# Reading a minibinder's interface with a Nocardia SPOR domain-containing protein

The starting design is an 84-residue minibinder that sets three strands and a loop against its target, a SPOR domain-containing protein from Nocardia.

Target sequence, possibly one domain of the protein: MIKGVLIAESLVAGAKIEAIPLTLTGVYRVAVTDAADYQPPVWTIMYFDADDANADTLAERFADQLDAPGWYVDMHNDTTVYVVFPGKVFRYAIGDPAGRAEAVAYATGVAGVPDTQLWGEGNTPDPALT

Starting design: SEELRRLEELAERLAKAKDPEERRRIVREIIRVMKKMGVRGENVRVPPLPHSKKYMVVVDTPSGTVIFVVTEEEAREIKRELSQ

Computed backbone of the complex, before any changes:
Amino acid sequence: MIKGVLIAESLVAGAKIEAIPLTLTGVYRVAVTDAADYQPPVWTIMYFDADDANADTLAERFADQLDAPGWYVDMHNDTTVYVVFPGKVFRYAIGDPAGRAEAVAYATGVAGVPDTQLWGEGNTPDPALT
Amino acid sequence: SEELRRLEELAERLAKAKDPEERRRIVREIIRVMKKMGVRGENVRVPPLPHSKKYMVVVDTPSGTVIFVVTEEEAREIKRELSQ
Repeated sequence: MIKGVLIAESLVAGAKIEAIPLTLTGVYRVAVTDAADYQPPVWTIMYFDADDANADTLAERFADQLDAPGWYVDMHNDTTVYVVFPGKVFRYAIGDPAGRAEAVAYATGVAGVPDTQLWGEGNTPDPALT
Repeated sequence: SEELRRLEELAERLAKAKDPEERRRIVREIIRVMKKMGVRGENVRVPPLPHSKKYMVVVDTPSGTVIFVVTEEEAREIKRELSQ
């Protein structure tokens, strides 16, 4: 089971994802304090589940339709992290520091992702927040 | 309701506040209003805000839902206070 998050405003006008089942598990529309100048001040955050069998196709669809600069989609299953930028997909094992380092170097050096907006590893929430 | 509208106003103020003392005052008022409304920990979810180091505090009340974007420290304070 793929678990991911999409900020709807990260997609170009005319973007579409068809014939790939996604289950929305939460939609939140929030004012964000730390939006970059090129990002809107209000984000529509869409948590989704997807079948593992569709992971590569879904990643390619996001890569084709993400706006630039500074946007990305991250999603993962029990073994693999997918980080998707405009025109580029990274895949690495959960807990792989070399794989993460490559994706981060691309995020900040090529994709224009602010250092404060990088993705986390895994889904282990802080126990004090649960 | 008047309390929900007040929480919505506080959420907007918190989203714009950068000064730590101002943020602390806003968070304390948010907690006070939530407690007055009978909000308990079971009515509050704290998912991470994606692409950030911050969290969303999602509050369900009888009159509607409000969302605050908070730091980790602020989220911990809110959860702690609502568990008392």

The binder's strands bring M56, V58, I67 and V69 against a patch formed by target Y28, V30 and I45. In the binder's loop, P50 rests on target V5, I45 and Y47, while H51 sits among target I7, Y72 and Q117. From the third helix, binder R76 makes a salt bridge with target D126.

All structures and binding effects here are computed, so experiments might tell a different story.

## H51V

What happens when the loop histidine becomes valine?

Result: The mutation is predicted to weaken binding greatly. Histidine packs against target I7, Y72 and Q117 and hydrogen bonds to target D74, whereas the mutant cannot be placed reliably. Valine probably lacks the reach, and its side chain cannot hydrogen bond.

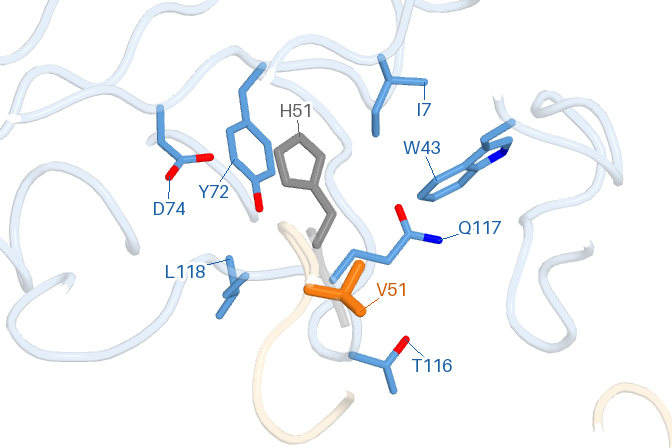
H51V, with the old side chain gray, the new one orange and target residues, including I7, Y72 and D74, blue. Here and below, any dashes link polar atoms that lie close in one sampled model; the discussion ignores those that don't recur across predictions.

## H51N/R76E

How does asparagine fare there, alongside a charge reversal in the third helix?

Result: The modelled interaction gets much weaker, and its geometry is uncertain. Asparagine is polar but may be too short, while glutamate could repel target D126, the arginine's former partner. Either mutation could be responsible.

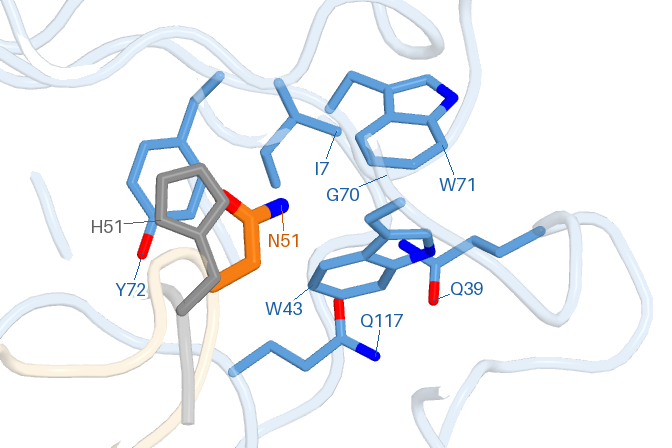
H51N beside target I7, W43, Y72 and Q117.

## H51Q

What does glutamine do at the same loop position?

Result: It is predicted to strengthen binding greatly, and this mutant becomes the working design. Q51 gives up the bond to target D74 but keeps histidine's packing partners and adds target W43 and W71. It also hydrogen bonds to target Q117 and the backbone of target G70 and Y72. Its amide, one carbon farther out than asparagine's, seems well placed to reach these groups.

Nearby, binder P47 gains packing on target Y28 and Y47, and binder L49 on target I45, while binder R45 loses its hydrogen bond to target Y28.

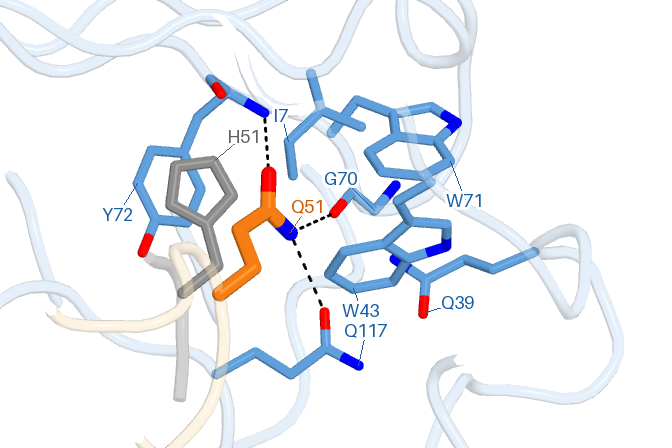
H51Q among target W43, G70, W71, Y72 and Q117.

## P48K/V69M

What if the first strand takes a lysine and the third a methionine?

Result: Predicted binding weakens relative to the working design. Binder position 48 keeps its backbone hydrogen bond to target Y47, and methionine meets target V30 as valine does. Other contacts shift in both directions, leaving no clear explanation.

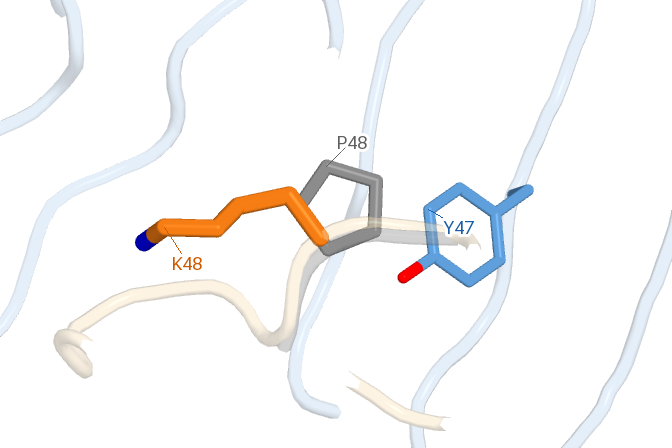
P48K next to target Y47.

## R45K/L49I

How do conservative swaps in the first strand and loop play out?

Result: The modelled interaction gets stronger, and both mutations join the working design. Isoleucine packs against target W43, where leucine meets target V32 and I45, and binder S52 gains a hydrogen bond to target D34. Lysine, like arginine, only grazes target Y28. Isoleucine's branching may seat the loop better, though its contribution is not isolated.

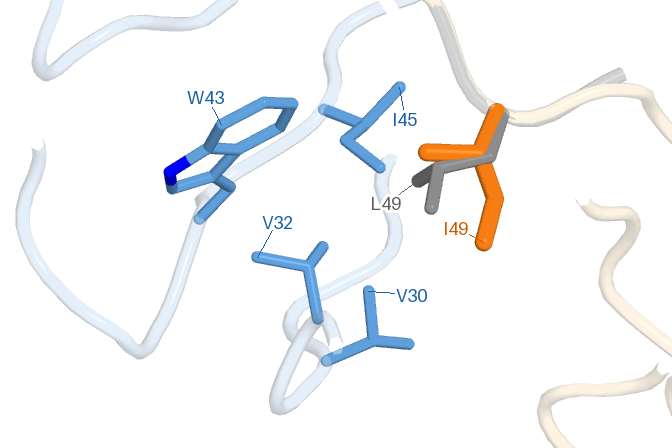
L49I with target V30, V32, W43 and I45.

## K45G/V46L/Q51L

What comes of glycine and leucine in the first strand, plus leucine in the loop?

Result: Binding is predicted to weaken sharply, with no dependable pose. Leucine cannot reproduce the side-chain hydrogen bonds of binder Q51, a likely cause. Glycine may also loosen the strand, and V46L may disturb packing on target L129.

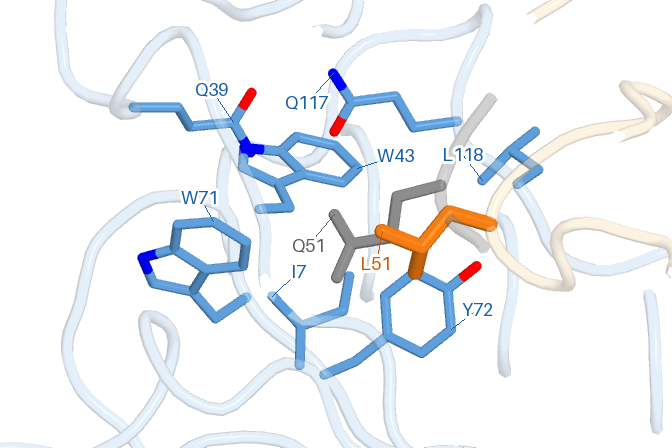
Q51L amid target I7, W43, Y72 and Q117.

## K53R/Y55R/V58E

What about arginine in the loop and two new charges on the second strand?

Result: This combination is predicted to weaken binding. Binder R55 barely reaches target L129, which tyrosine packs against, and binder M56 loses target I45. New hydrogen bonds, from the binder's R53 backbone to target D34 and from its E58 to target Y28, apparently do not repay the lost packing.

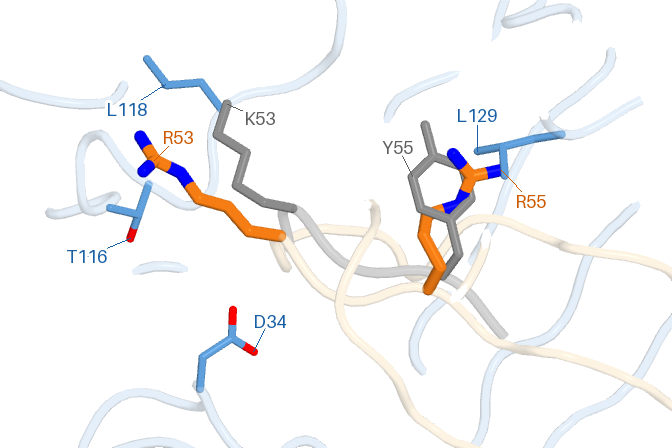
K53R and Y55R with target D34, T116, L118 and L129.

## P50D

What follows when aspartate replaces the loop proline?

Result: The modelled interaction becomes far weaker, and the binder's placement is unclear. Proline nestles against target V5, I7 and I45. Burying a charge on that hydrophobic surface is probably costly, and the loop may also miss proline's rigidity.

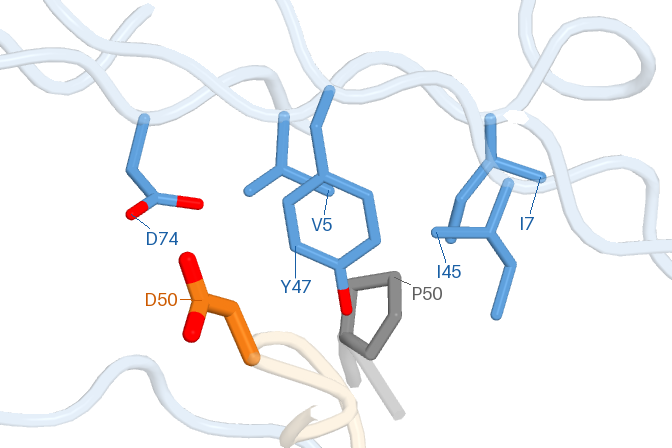
P50D facing target V5, I7, I45 and Y47.

## P48K/I49A

How does the first-strand lysine pair with alanine in the loop?

Result: The pair is predicted to weaken binding. Alanine loses isoleucine's packing on target W43 and only brushes target Y47. Binder K48 meets target D126, but binder R76 loses its salt bridge there. Either loss could contribute.

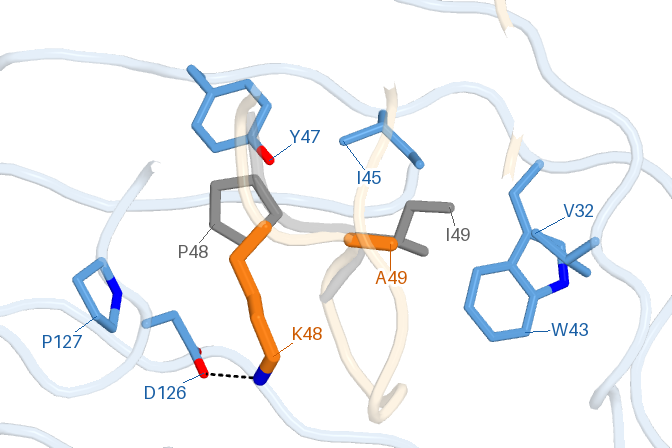
P48K and I49A near target W43, Y47 and D126.

## Q51D/V69Q

What do aspartate in the loop and glutamine on the third strand do?

Result: Predicted binding falls steeply, and no trustworthy pose emerges. Aspartate is shorter than binder Q51 and cannot donate hydrogen bonds as its amide does. Binder V69 has little contact to lose, so suspicion falls mainly on Q51D.

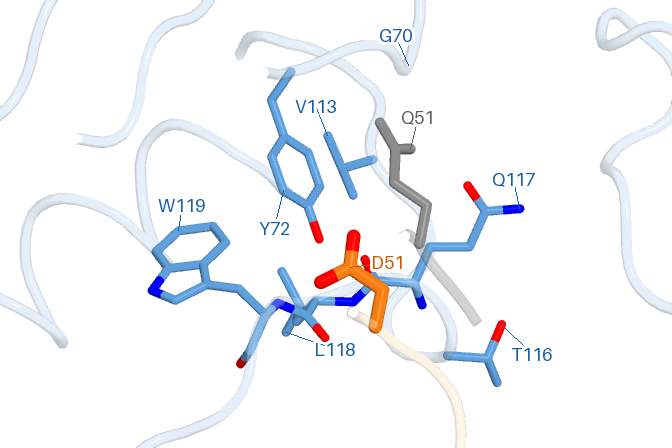
Q51D, laid onto the working design's pose, with target G70, Y72 and Q117.

## Q51A/I67A/R76E

What if alanines in the loop and third strand accompany the helix charge reversal?

Result: The modelled interaction gets much weaker, with no settled arrangement. The mutations remove side chains that hydrogen bond around target Y72, cover target Y28 and V30, and pair with target D126. Their separate costs are unknown.

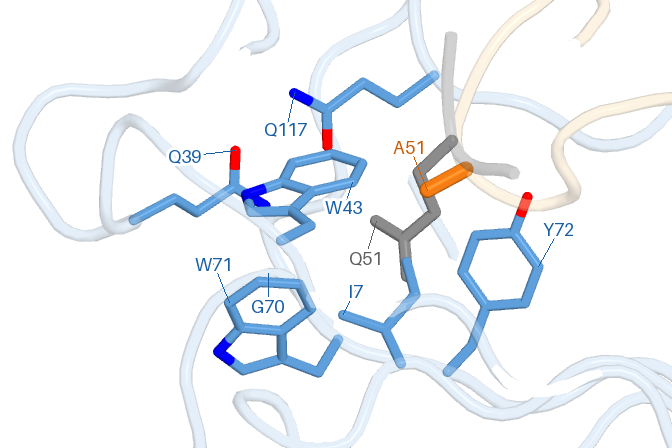
Q51A surrounded by target W43, W71, Y72 and Q117.

## K45L/M56I

How do branched hydrophobic residues fare on the first two strands?

Result: They are predicted to weaken binding. Binder position 45 still only skims target Y28. Isoleucine at 56 keeps target Y28 and V30 but loses target I45, suggesting that methionine's length helps it span the patch.

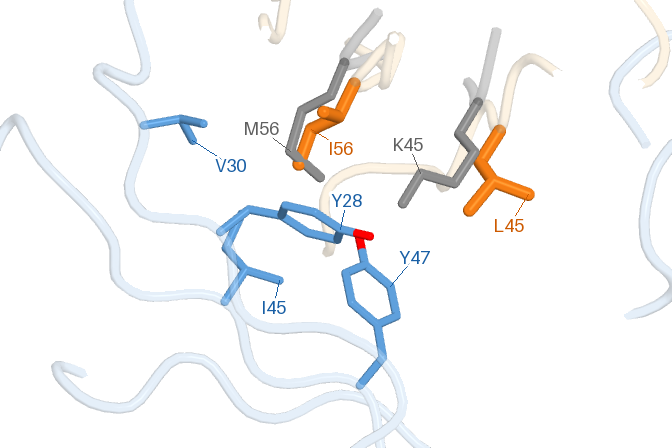
M56I and K45L with target Y28, V30, I45 and Y47.

## V46F/P47L/P48K

What happens when three consecutive first-strand residues change?

Result: Predicted binding stays about level, and the working design stands. Binder F46 and K48 gain backbone hydrogen bonds to target L129 and P127, respectively. Meanwhile, binder position 47 loses target Y47, and binder R76 loses its salt bridge. The gains and losses may cancel.

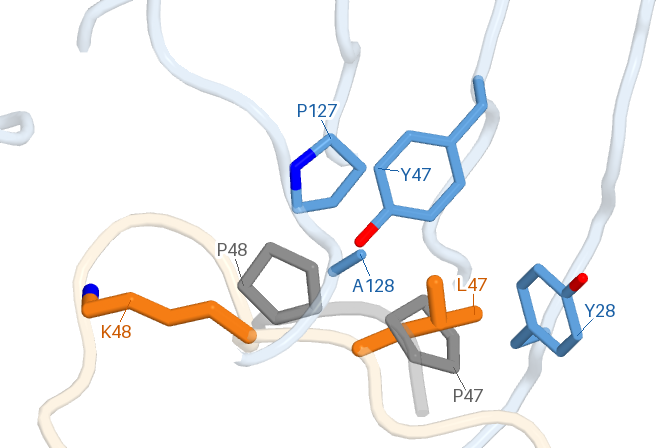
P47L and P48K alongside target Y28, Y47, P127 and A128.

## P47G/P48K/V69E

What about replacing both first-strand prolines and putting glutamate on the third strand?

Result: The trio is predicted to strengthen binding and enters the working design. Where valine makes only glancing contact, binder E69 packs against target V32 and T33 and hydrogen bonds to that threonine's backbone and side chain. A carboxylate suits such donors, which may explain the gain, although the mutations are not separated.

Binder K48 trades the bond to target Y47 for contact with target D126, and binder M56 picks up that tyrosine. The design tolerates losing binder P47's packing, the R76 salt bridge, and the contacts of binder Y55 and R76 with target L129.

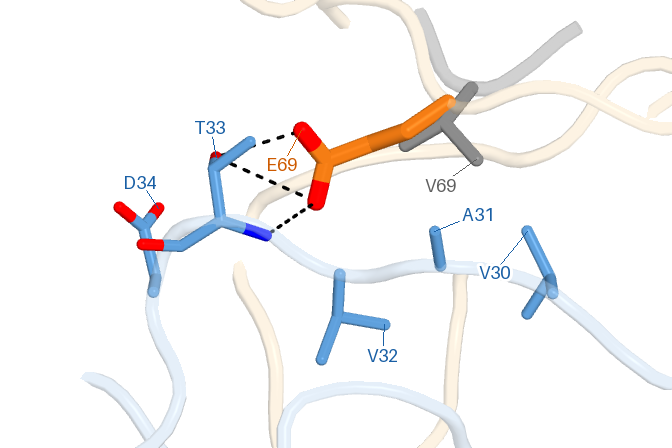
V69E beside target V30, V32, T33 and D34.

## V46F

What does the first-strand phenylalanine do alone?

Result: The modelled interaction is essentially unchanged, so valine stays. Both residues bond to target T130 backbone to backbone, a contact that need not depend on the side chain.

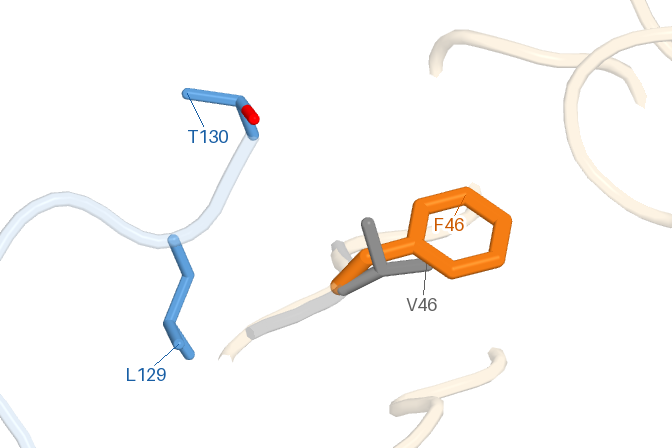
V46F near target L129 and T130.

## K45R

What if arginine returns to the first strand?

Result: Predicted binding holds steady, and lysine remains. Arginine exchanges packing on target L129 for contact with target T130 and a hydrogen bond to target Y28, apparently an even trade.

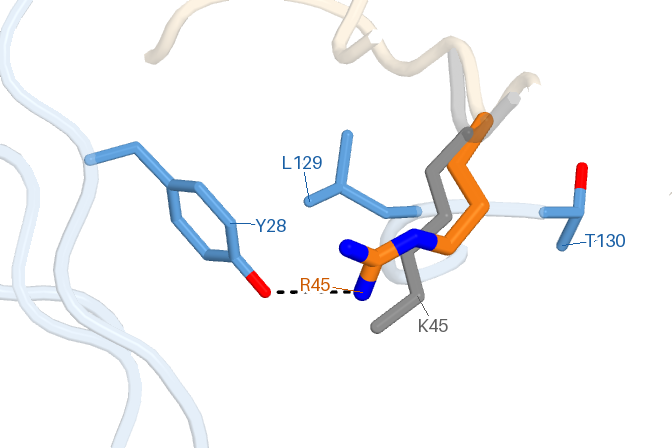
K45R with target Y28, L129 and T130.

## R45K/P47G/P48K/L49I/H51Q/V69E

The best design of the series carries these six mutations and is predicted to bind far more strongly than the start, with a confidently modelled interface.

Final design: SEELRRLEELAERLAKAKDPEERRRIVREIIRVMKKMGVRGENVKVGKIPQSKKYMVVVDTPSGTVIFEVTEEEAREIKRELSQ

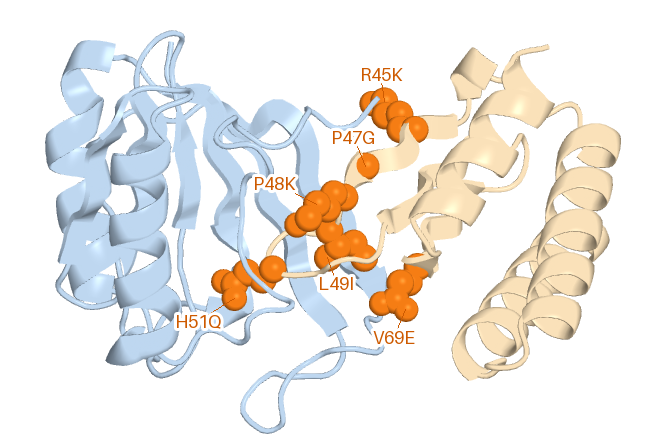
The final complex, with the target pale blue, the binder pale orange and side chains that differ from the start as orange spheres.

## What this target wants from a binder

The predictions favor a binder loop that combines hydrophobic packing with a long, neutral polar side chain. Glutamine at 51 has the clearest support, reaching target G70, Y72 and Q117. Proline at 50 covers target V5, I7 and I45, and isoleucine at 49 meets target V32 and W43.

On the binder's strands, the models favor hydrophobic M56, V58 and I67 over the patch around target Y28, with glutamate at 69 facing target T33. These preferences are less certain because they come from combined mutations. Binder position 45 accepts lysine or arginine, position 46 accepts valine or phenylalanine, and the R76 salt bridge appears dispensable.

Above all, the predictions argue against short or nonpolar side chains at binder position 51 and aspartate at 50. More tentatively, they discourage shortening the side chains at 49 and 56, or giving up hydrophobic packing for charges on the second strand.